A minibinder against a TIGR02265 family protein from Myxococcota

The binder covered a mostly helical surface of this TIGR02265 family protein, where phenylalanine, valine and methionine side chains lay between loops and a few strand residues. The binder itself was 64 residues long and met the target with two helices and their adjoining loops.

Target sequence: MGVAVQGRSEVKGSWFVTGQRVLASRPDSVRDAVRAALPPEARGPFDEPLASEWYPEETLQAVLSALYDVVAEGEPERFEELMEETVEHGIHRFFSVVLKLSRPGFVLRQIPTMWKMIRRGPGHVRVEGAPGGSHVRYADFPFFADMHYRVLTRASIRVLLRQAGVRPAEVRVEDWGPSHLTLFARH

Starting binder sequence: NSLTYEQFEEIIEAAKKEGLEYFPENAGKFLEMIFDLILPRSEEEKEILDELREKYADFIKKNS

Computed backbone of the complex, before any changes:
């Protein structure tokens, strides 16, 4: 049976590798508790992720929910901090150098390319300049009813802004629905 | 303040290696994105980056 080609959402395994690196800075009991909160089908990808492999988006959804409950203790602010930490760990040192040779608007305009590197299946993003910043518009991605995804996405944009030299990194959720999310990034 | 040809080449080569390691299906697009992110701050830097784009053009085409 071939890879699912029917428009199923998938995420790159590098996300889970980075997640494990973030958890490695905490006591083993925290990682064990997160694992215990996962459904059985998510435990393999959680335990032994392969960076270049593609995993069902639902695997990430389960991991995010477990991280929210266990590490963030059900607190959205703590969860956003954890997501920003995770995104920062995913940014390689040389990439931080490149981002400093750029401008915030240019960095944000690369989000569609970054999206395609870590996502496969339905969903797309576009970036449009606006007074005082940019709109970042996600569409056709059916996970935005889940608050964990909205927080992760906002956190990702905040980290990109900070790496591009924008302080404070202000990102506002302007609108969302089951399959869309619109953010405004001030810069 | 201006970077030399060798300094830019080092950045581009590191980005090529990162793309091949972590994003092999999109290694050309990754490298093209890196070029698009770097904004030249002088005519000299622009000429250097133009030359490097030519040097890596085949890689980008074949790996996109």
């Amino acid at each position: 049976m071939g890879v699912a080609v029917q428009g199923r959402s998938e995420v790159k395994g590098s996300w889970f590798v980075t997640g494990q690196r973030v958890l490695a800075s905490r006591p083993d009991s925290v990682r064990d508790a997160v694992r215990a909160a996962l459904p059985p089908e998510a435990r393999g990808p959680f335990d032994e992720p392969l960076a270049s492999e593609w995993y069902p988006e639902e695997t990430l959804q389960a991991v995010l929910s477990a991280l929210y409950d266990v590490v963030a203790e059900g607190e959205p602010e703590r969860f956003e901090e954890l997501m920003e930490e995770t995104v920062e760990h995913g940014i390689h040192r040389f990439f931080s150098v490149v981002l400093k040779l750029s401008r915030p608007g240019f960095v944000l305009r690369q989000i569609p390319t970054m999206w395609k590197m870590i996502r496969r299946g339905p969903g797309h993003v576009r970036v449009e300049g606006a007074p005082g910043g940019s709109h970042v518009r996600y569409a056709d991605f059916p996970f935005f009813a889940d608050m964990h995804y909205r927080v992760l996405t906002r956190a990702s944009i905040r980290v990109l802004l900070r790496q591009a030299g924008v302080r404070p990194a202000e990102v506002r959720v302007e609108d969302w629905g089951p399959s869309h999310l619109t953010l405004f990034a001030r810069h | 303040n201006s970077l030399t040809y060798e300094q830019f080449e080092e950045i581009i080569e590191a980005a090529k290696k990162e793309g091949l390691e972590y994003f092999p299906e999109n290694a050309g697009k990754f490298l093209e994105m890196i070029f698009d992110l770097i904004l030249p701050r002088s005519e000299e830097e622009k000429e250097i980056l133009d030359e490097l784009r030519e040097k890596y053009a085949d890689f980008i085409k074949k790996n996109s």

All structures and binding changes described here came from computation, with no laboratory measurement. Each variant made one change to the binder and was compared with the incumbent, the best design up to that point.

Glu25→Phe was predicted to bind far more weakly. From its loop, the binder's Glu25 had formed a salt bridge with the target's Lys12 and a hydrogen bond to its Trp54. A phenyl ring can supply neither, and the variant could not be placed reliably on the target.

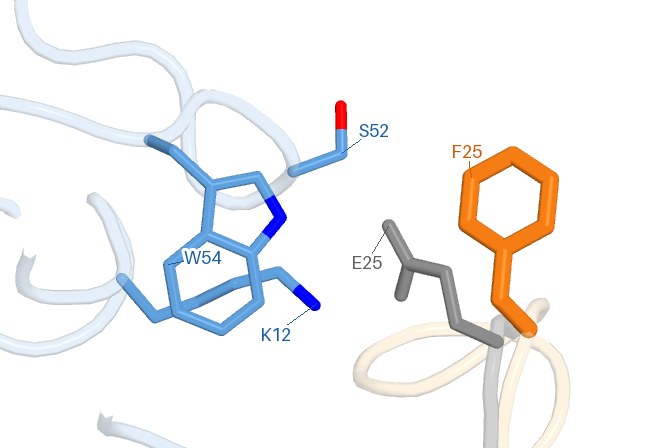
Glu25→Phe beside the target's Lys12, Ser52 and Trp54, with the old side chain gray, the new one orange and target residues blue. Only one of the repeated predictions is pictured each time, with dashes for its possible hydrogen bonds; the discussion ignores those that don't recur across predictions.

Glu25→Ser also gave a large predicted loss, again with no dependable binding arrangement. Serine can form hydrogen bonds, but it is short and uncharged. Taken with the phenylalanine result, this suggested that the target's Lys12 and Trp54 needed the charge and reach of a carboxylate.

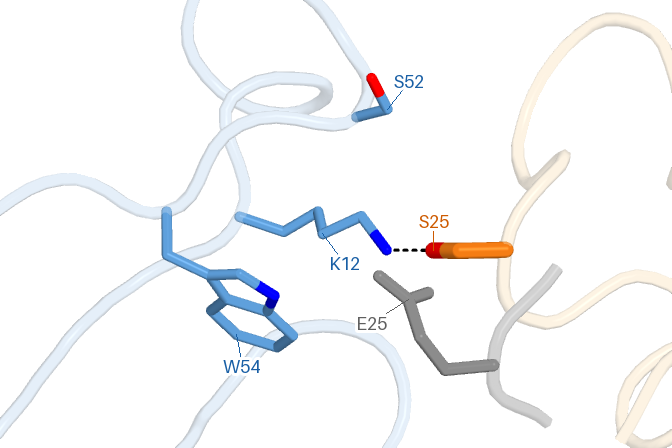
Glu25→Ser with the target's Lys12, Ser52 and Trp54.

Leu37→Glu was predicted to be severely damaging. On the binder's second helix, Leu37 had nestled among the target's Phe95, Val98, Leu99, Val107 and Gln110, while hydrogen bonding to Ser102 through the backbone. The modelled complex became uncertain, probably because burying a charge in so greasy a pocket is costly.

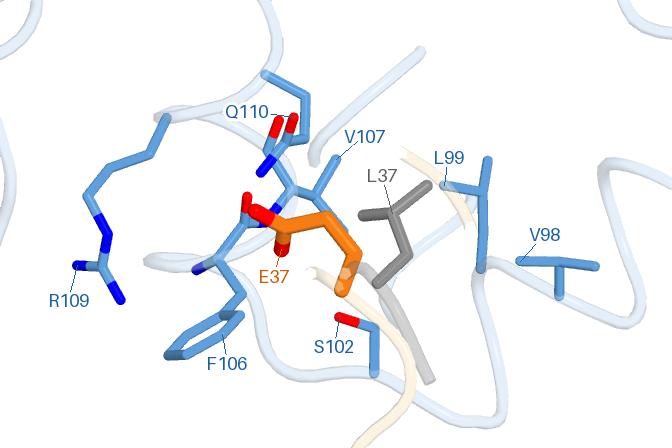
Leu37→Glu laid onto the earlier design's pose, with target residues including Val98, Leu99, Ser102, Val107 and Gln110.

Phe23→Glu was predicted to weaken binding. The ring of this binder loop residue had rested on the target's Met117, and with glutamate there was no convincing placement. A carboxylate is presumably a poor partner for methionine's nonpolar side chain.

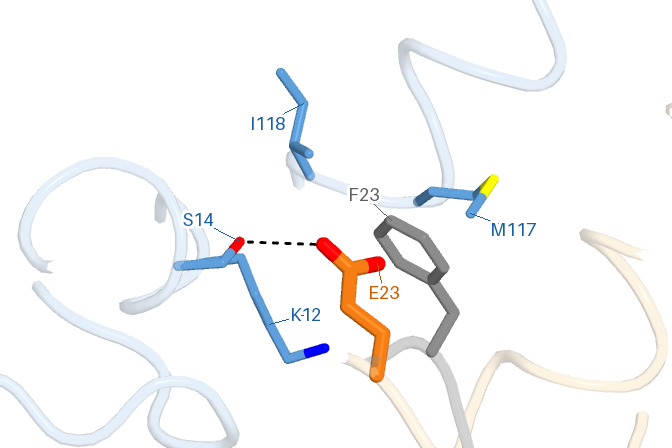
Phe23→Glu near the target's Lys12, Ser14, Met117 and Ile118.

Leu39→Val was predicted to bind more tightly and became the incumbent. Just past the binder's second helix, valine kept leucine's main-chain hydrogen bond with the target's Leu101 and its packing against Ser102, Arg103 and Phe106. Elsewhere, the binder's Met33 gained the target's Met117. A β-branched residue may suit the backbone shape here, though the nearly unchanged contacts left the reason open.

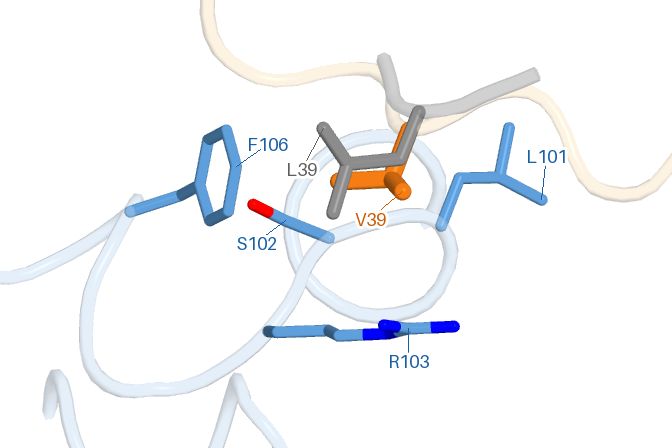
Leu39→Val against the target's Leu101, Ser102, Arg103 and Phe106.

Arg41→Ala was predicted to destabilize the complex greatly. The binder's Arg41, in the same loop, had only grazed the target's Leu101, yet without it no well-defined complex emerged. The contacts did not explain this; the arginine may have supported the binder's own loop.

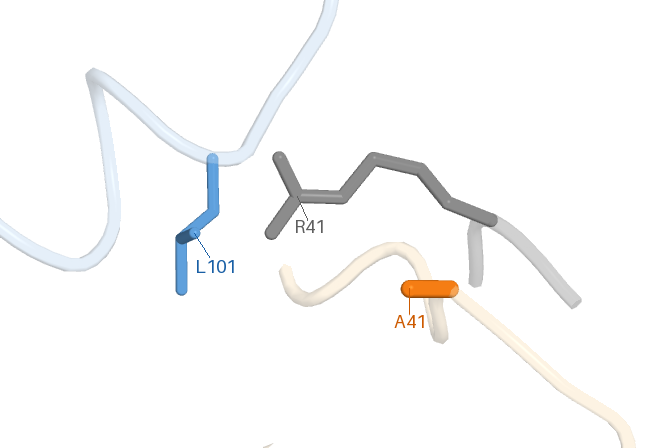
Arg41→Ala near the target's Leu101.

Gly19→Ala brought a predicted gain and was carried forward alongside Val39. Neither residue at this position in the binder's first helix touched the target consistently. Alanine favors a helix more than glycine does, so it may have acted by steadying the fold. The binder's Ile11 now reached the target's Val97, Phe23 leaned on its Lys12, and Tyr22 made a backbone hydrogen bond to that lysine. Meanwhile Met33 let go of the target's Met117, and Leu37 stopped packing against its Ser102.

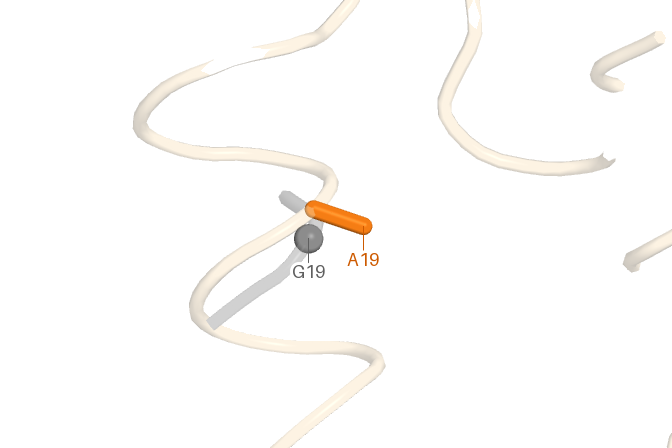
Gly19→Ala, with no target residue close enough to be drawn.

Ala15→Val was predicted to be harmful. Valine on the binder's first helix still touched the target's Phe94, as alanine had, but the binder's Phe30 moved from that ring to the neighboring Phe95. Although Leu37 regained the target's Ser102, Tyr22 lost its bond to Lys12 and Asn26 came away from Met117. The extra bulk probably nudged a closely fitted region out of position.

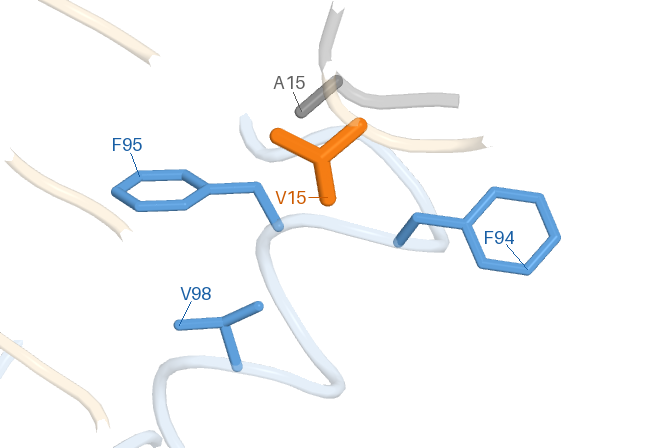
Ala15→Val facing the target's Phe94, Phe95 and Val98.

Asn26→Thr produced a predicted loss. The binder's loop asparagine had lain against the target's Met117, which threonine scarcely reached. The binder also lost contacts from Ala14 to the target's Phe94, Glu18 to His92 and Tyr22 to Lys12. Asparagine tolerates turn geometries that threonine disfavors, so a reshaped loop may have shifted the first helix.

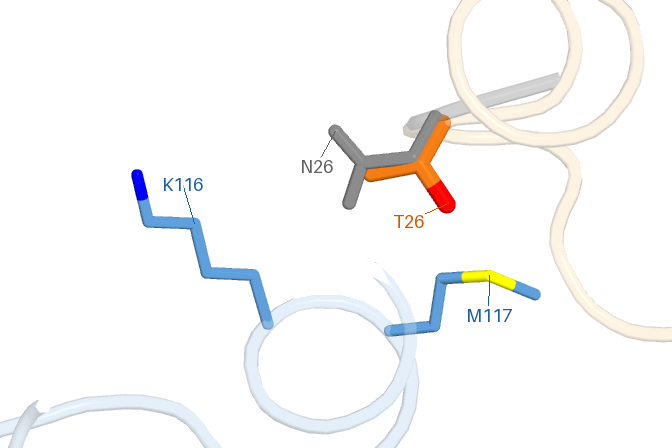
Asn26→Thr beside the target's Lys116 and Met117.

Ala14→Tyr was predicted to be tolerated, with essentially no change in binding, and the incumbent stayed. Both side chains touched the target's Phe94, and the binder's Phe30 added a contact with the target's Phe95. This spot on the first helix seemed to have room for a ring but little use for one.

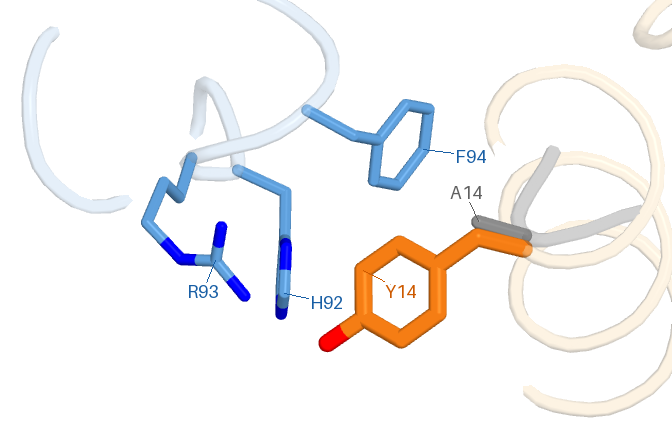
Ala14→Tyr near the target's His92, Arg93 and Phe94.

With Phe23→Thr, the binder was predicted to hold much more weakly. Phenylalanine had spanned the target's Lys12 and Met117, whereas threonine only brushed the lysine, and the binder's Tyr22 lost the target's Ala51. Like glutamate earlier, threonine probably lacked the broad nonpolar face needed to cover the methionine.

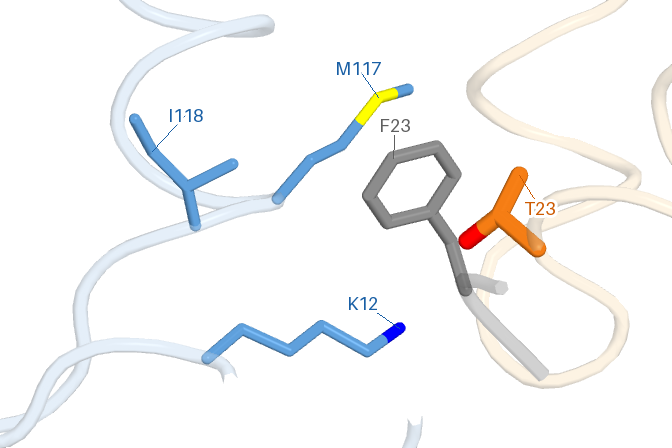
Phe23→Thr with the target's Lys12, Met117 and Ile118.

Ile34→Leu caused a large predicted loss. Both isomers packed from the binder's second helix onto the target's Phe95 and Val98. Elsewhere, Leu37 regained the target's Ser102 and Asn26 lost its Met117. These small differences hardly accounted for the outcome, though moving the side-chain branch may have spoiled a snug fit.

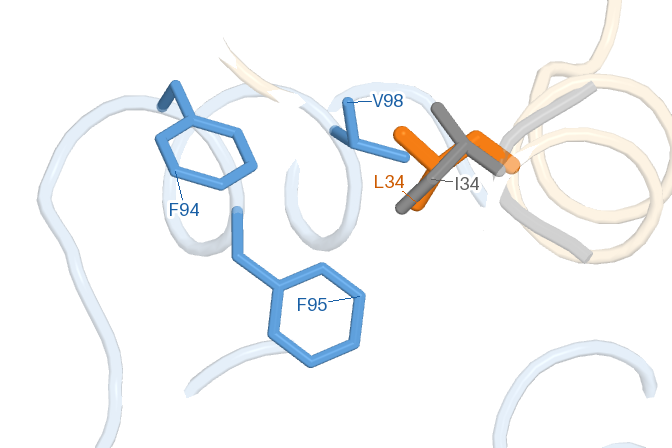
Ile34→Leu against the target's Phe94, Phe95 and Val98.

Ile38→Tyr was predicted to be very damaging. Just after the binder's second helix, isoleucine had lightly touched the target's Val98 and Leu101, and tyrosine packed more fully on Leu101. However, the binder's Leu3 lost that same leucine, Ile11 lost the target's Val97, and Tyr22 lost its bond to Lys12, even as Met33 recovered Met117. The ring may have won its contact by crowding out other parts of the binder.

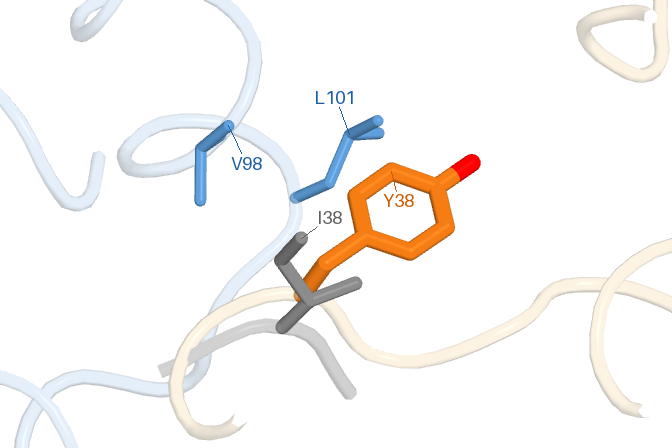
Ile38→Tyr beside the target's Val98 and Leu101.

Ala15→Phe was predicted to bind far more weakly. The ring reached beyond the target's Phe94 to Phe95 and Val98, and the binder's Tyr22, Phe30 and Met33 picked up the target's Phe94, Phe95 and Met117, respectively. In exchange, Ala14 lost the target's Phe94, Glu18 lost His92 and Asn26 lost Met117. As with valine, added bulk seemed to displace the surrounding interface, so the new contacts brought no net benefit.

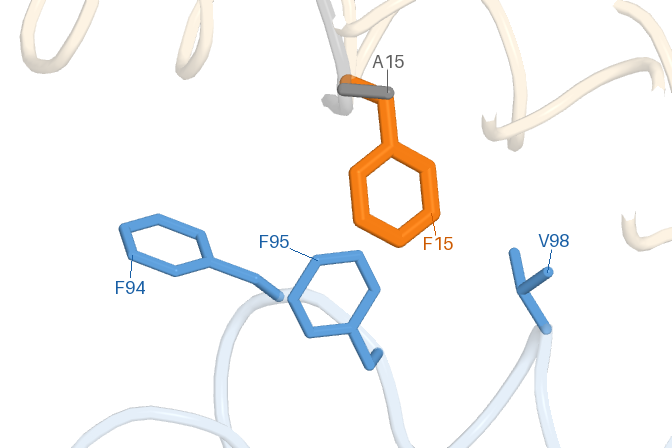
Ala15→Phe among the target's Phe94, Phe95 and Val98.

Val39→Pro was predicted to destabilize the complex severely. The main-chain hydrogen bond with the target's Leu101 disappeared, as did the packing on Arg103 and Phe106, leaving glancing contact with Leu101 and Ser102. The binder's Ile38 settled onto the target's Val98, but Tyr22 and Phe23 lost Lys12, and Asn26 lost Met117. Proline has no amide hydrogen and restricts the backbone, which likely broke a pairing that both leucine and valine had allowed.

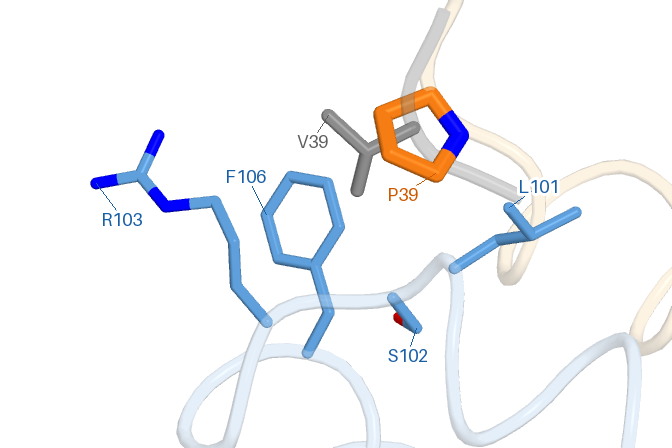
Val39→Pro with the target's Leu101, Ser102, Arg103 and Phe106.

For Ala15→Trp, the predicted loss was large. The indole lay against the target's Phe95 and Met117 instead of Phe94. The binder's Leu37 regained the target's Ser102, while Asn26 again lost Met117. Valine, phenylalanine and tryptophan had all fared worse than alanine, suggesting a space suited to little more than a methyl group.

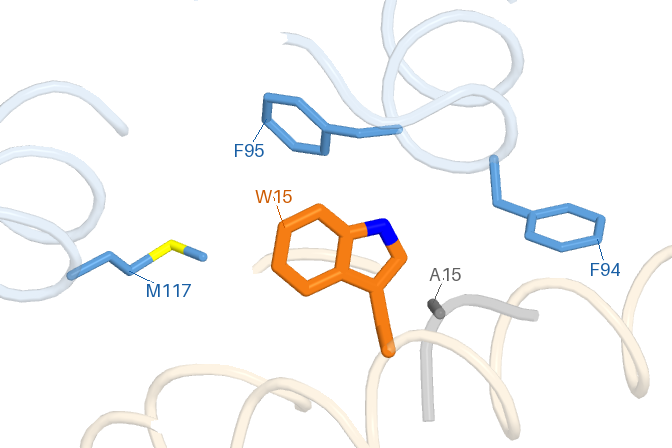
Ala15→Trp near the target's Phe94, Phe95 and Met117.

Leu37→Arg was predicted to be highly harmful. It removed the binder's leucine from among the target's Phe95, Val98, Val107 and Gln110, and no trustworthy arrangement of the complex remained. Since glutamate had done likewise, the pocket apparently disfavored charge of either sign.

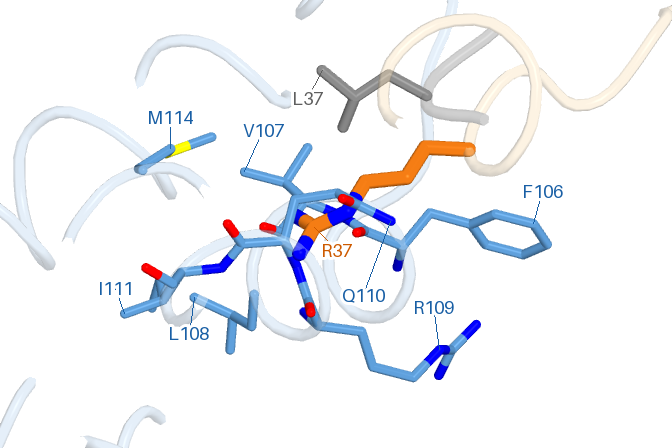
Leu37→Arg laid onto the earlier design's pose, with target residues including Phe106, Val107, Gln110 and Met114.

Glu18→Tyr was predicted to bind far more tightly and became the incumbent. From the binder's first helix, tyrosine touched the same target residues as glutamate had, His92 and Phe94, but its flat ring probably suited those aromatic side chains better. The binder's Phe23 also gained the target's Ile118, Leu37 packed on its Ser102, and Ile38 on its Val98. Tyr22 gave up its backbone hydrogen bond to the target's Lys12, so that bond was evidently dispensable.

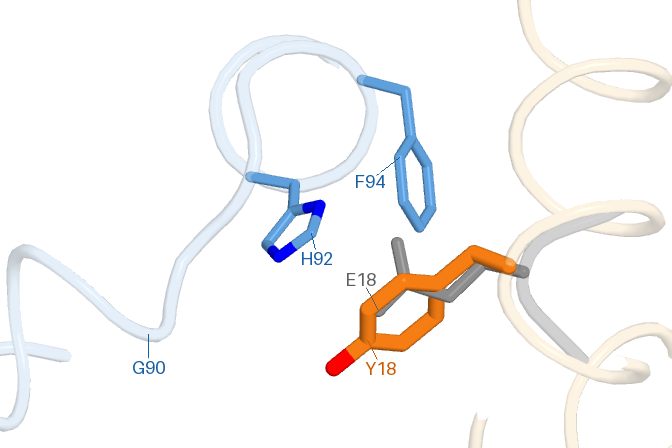
Glu18→Tyr with the target's Gly90, His92 and Phe94.

The best design overall carried Leu39→Val + Gly19→Ala + Glu18→Tyr. It was predicted to bind far more tightly than the starting binder, and its interface was modelled with confidence.

Final binder sequence: NSLTYEQFEEIIEAAKKYALEYFPENAGKFLEMIFDLIVPRSEEEKEILDELREKYADFIKKNS

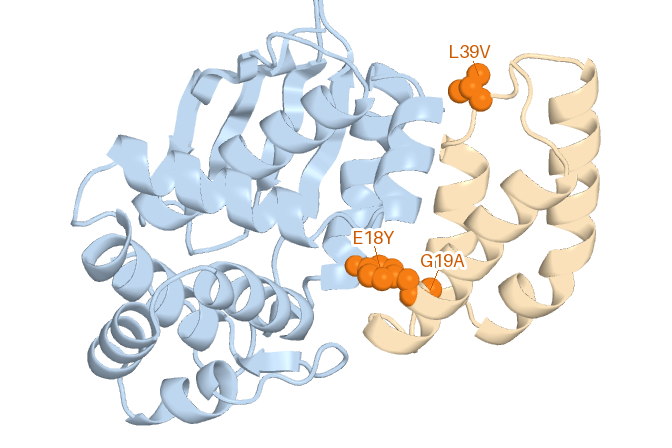
The whole final complex, with the target pale blue, the binder pale orange and the side chains that differ from the start shown as orange spheres.

The predictions favored a binder that covered the target's nonpolar helical face with closely fitted side chains. At the center, that meant Leu37 in the pocket formed by the target's Phe95, Val98, Val107 and Gln110, with Ile34 beside it. The binder's Phe30 and Met33, never varied, extended this packing toward the target's Phe94, Met114 and Met117. On the first helix, the preference was for an aromatic ring at position 18 against the target's His92 and Phe94, a small alanine at 15, and alanine over glycine at 19. Position 14 accepted either alanine or tyrosine.

The binder's loops held the edges. In one, the predictions favored Phe23 over the target's Met117 and Ile118, Asn26 beside Met117, and the carboxylate of Glu25 paired with Lys12 and Trp54. In the other, they favored Ile38, a valine at 39 with its backbone free to bond to the target's Leu101, and, for unclear reasons, Arg41. They argued against charge at binder position 37, polar replacements at 23, loss of the acid at 25, extra bulk at 15 or 38, proline at 39, and even a swap as modest as leucine for isoleucine at 34.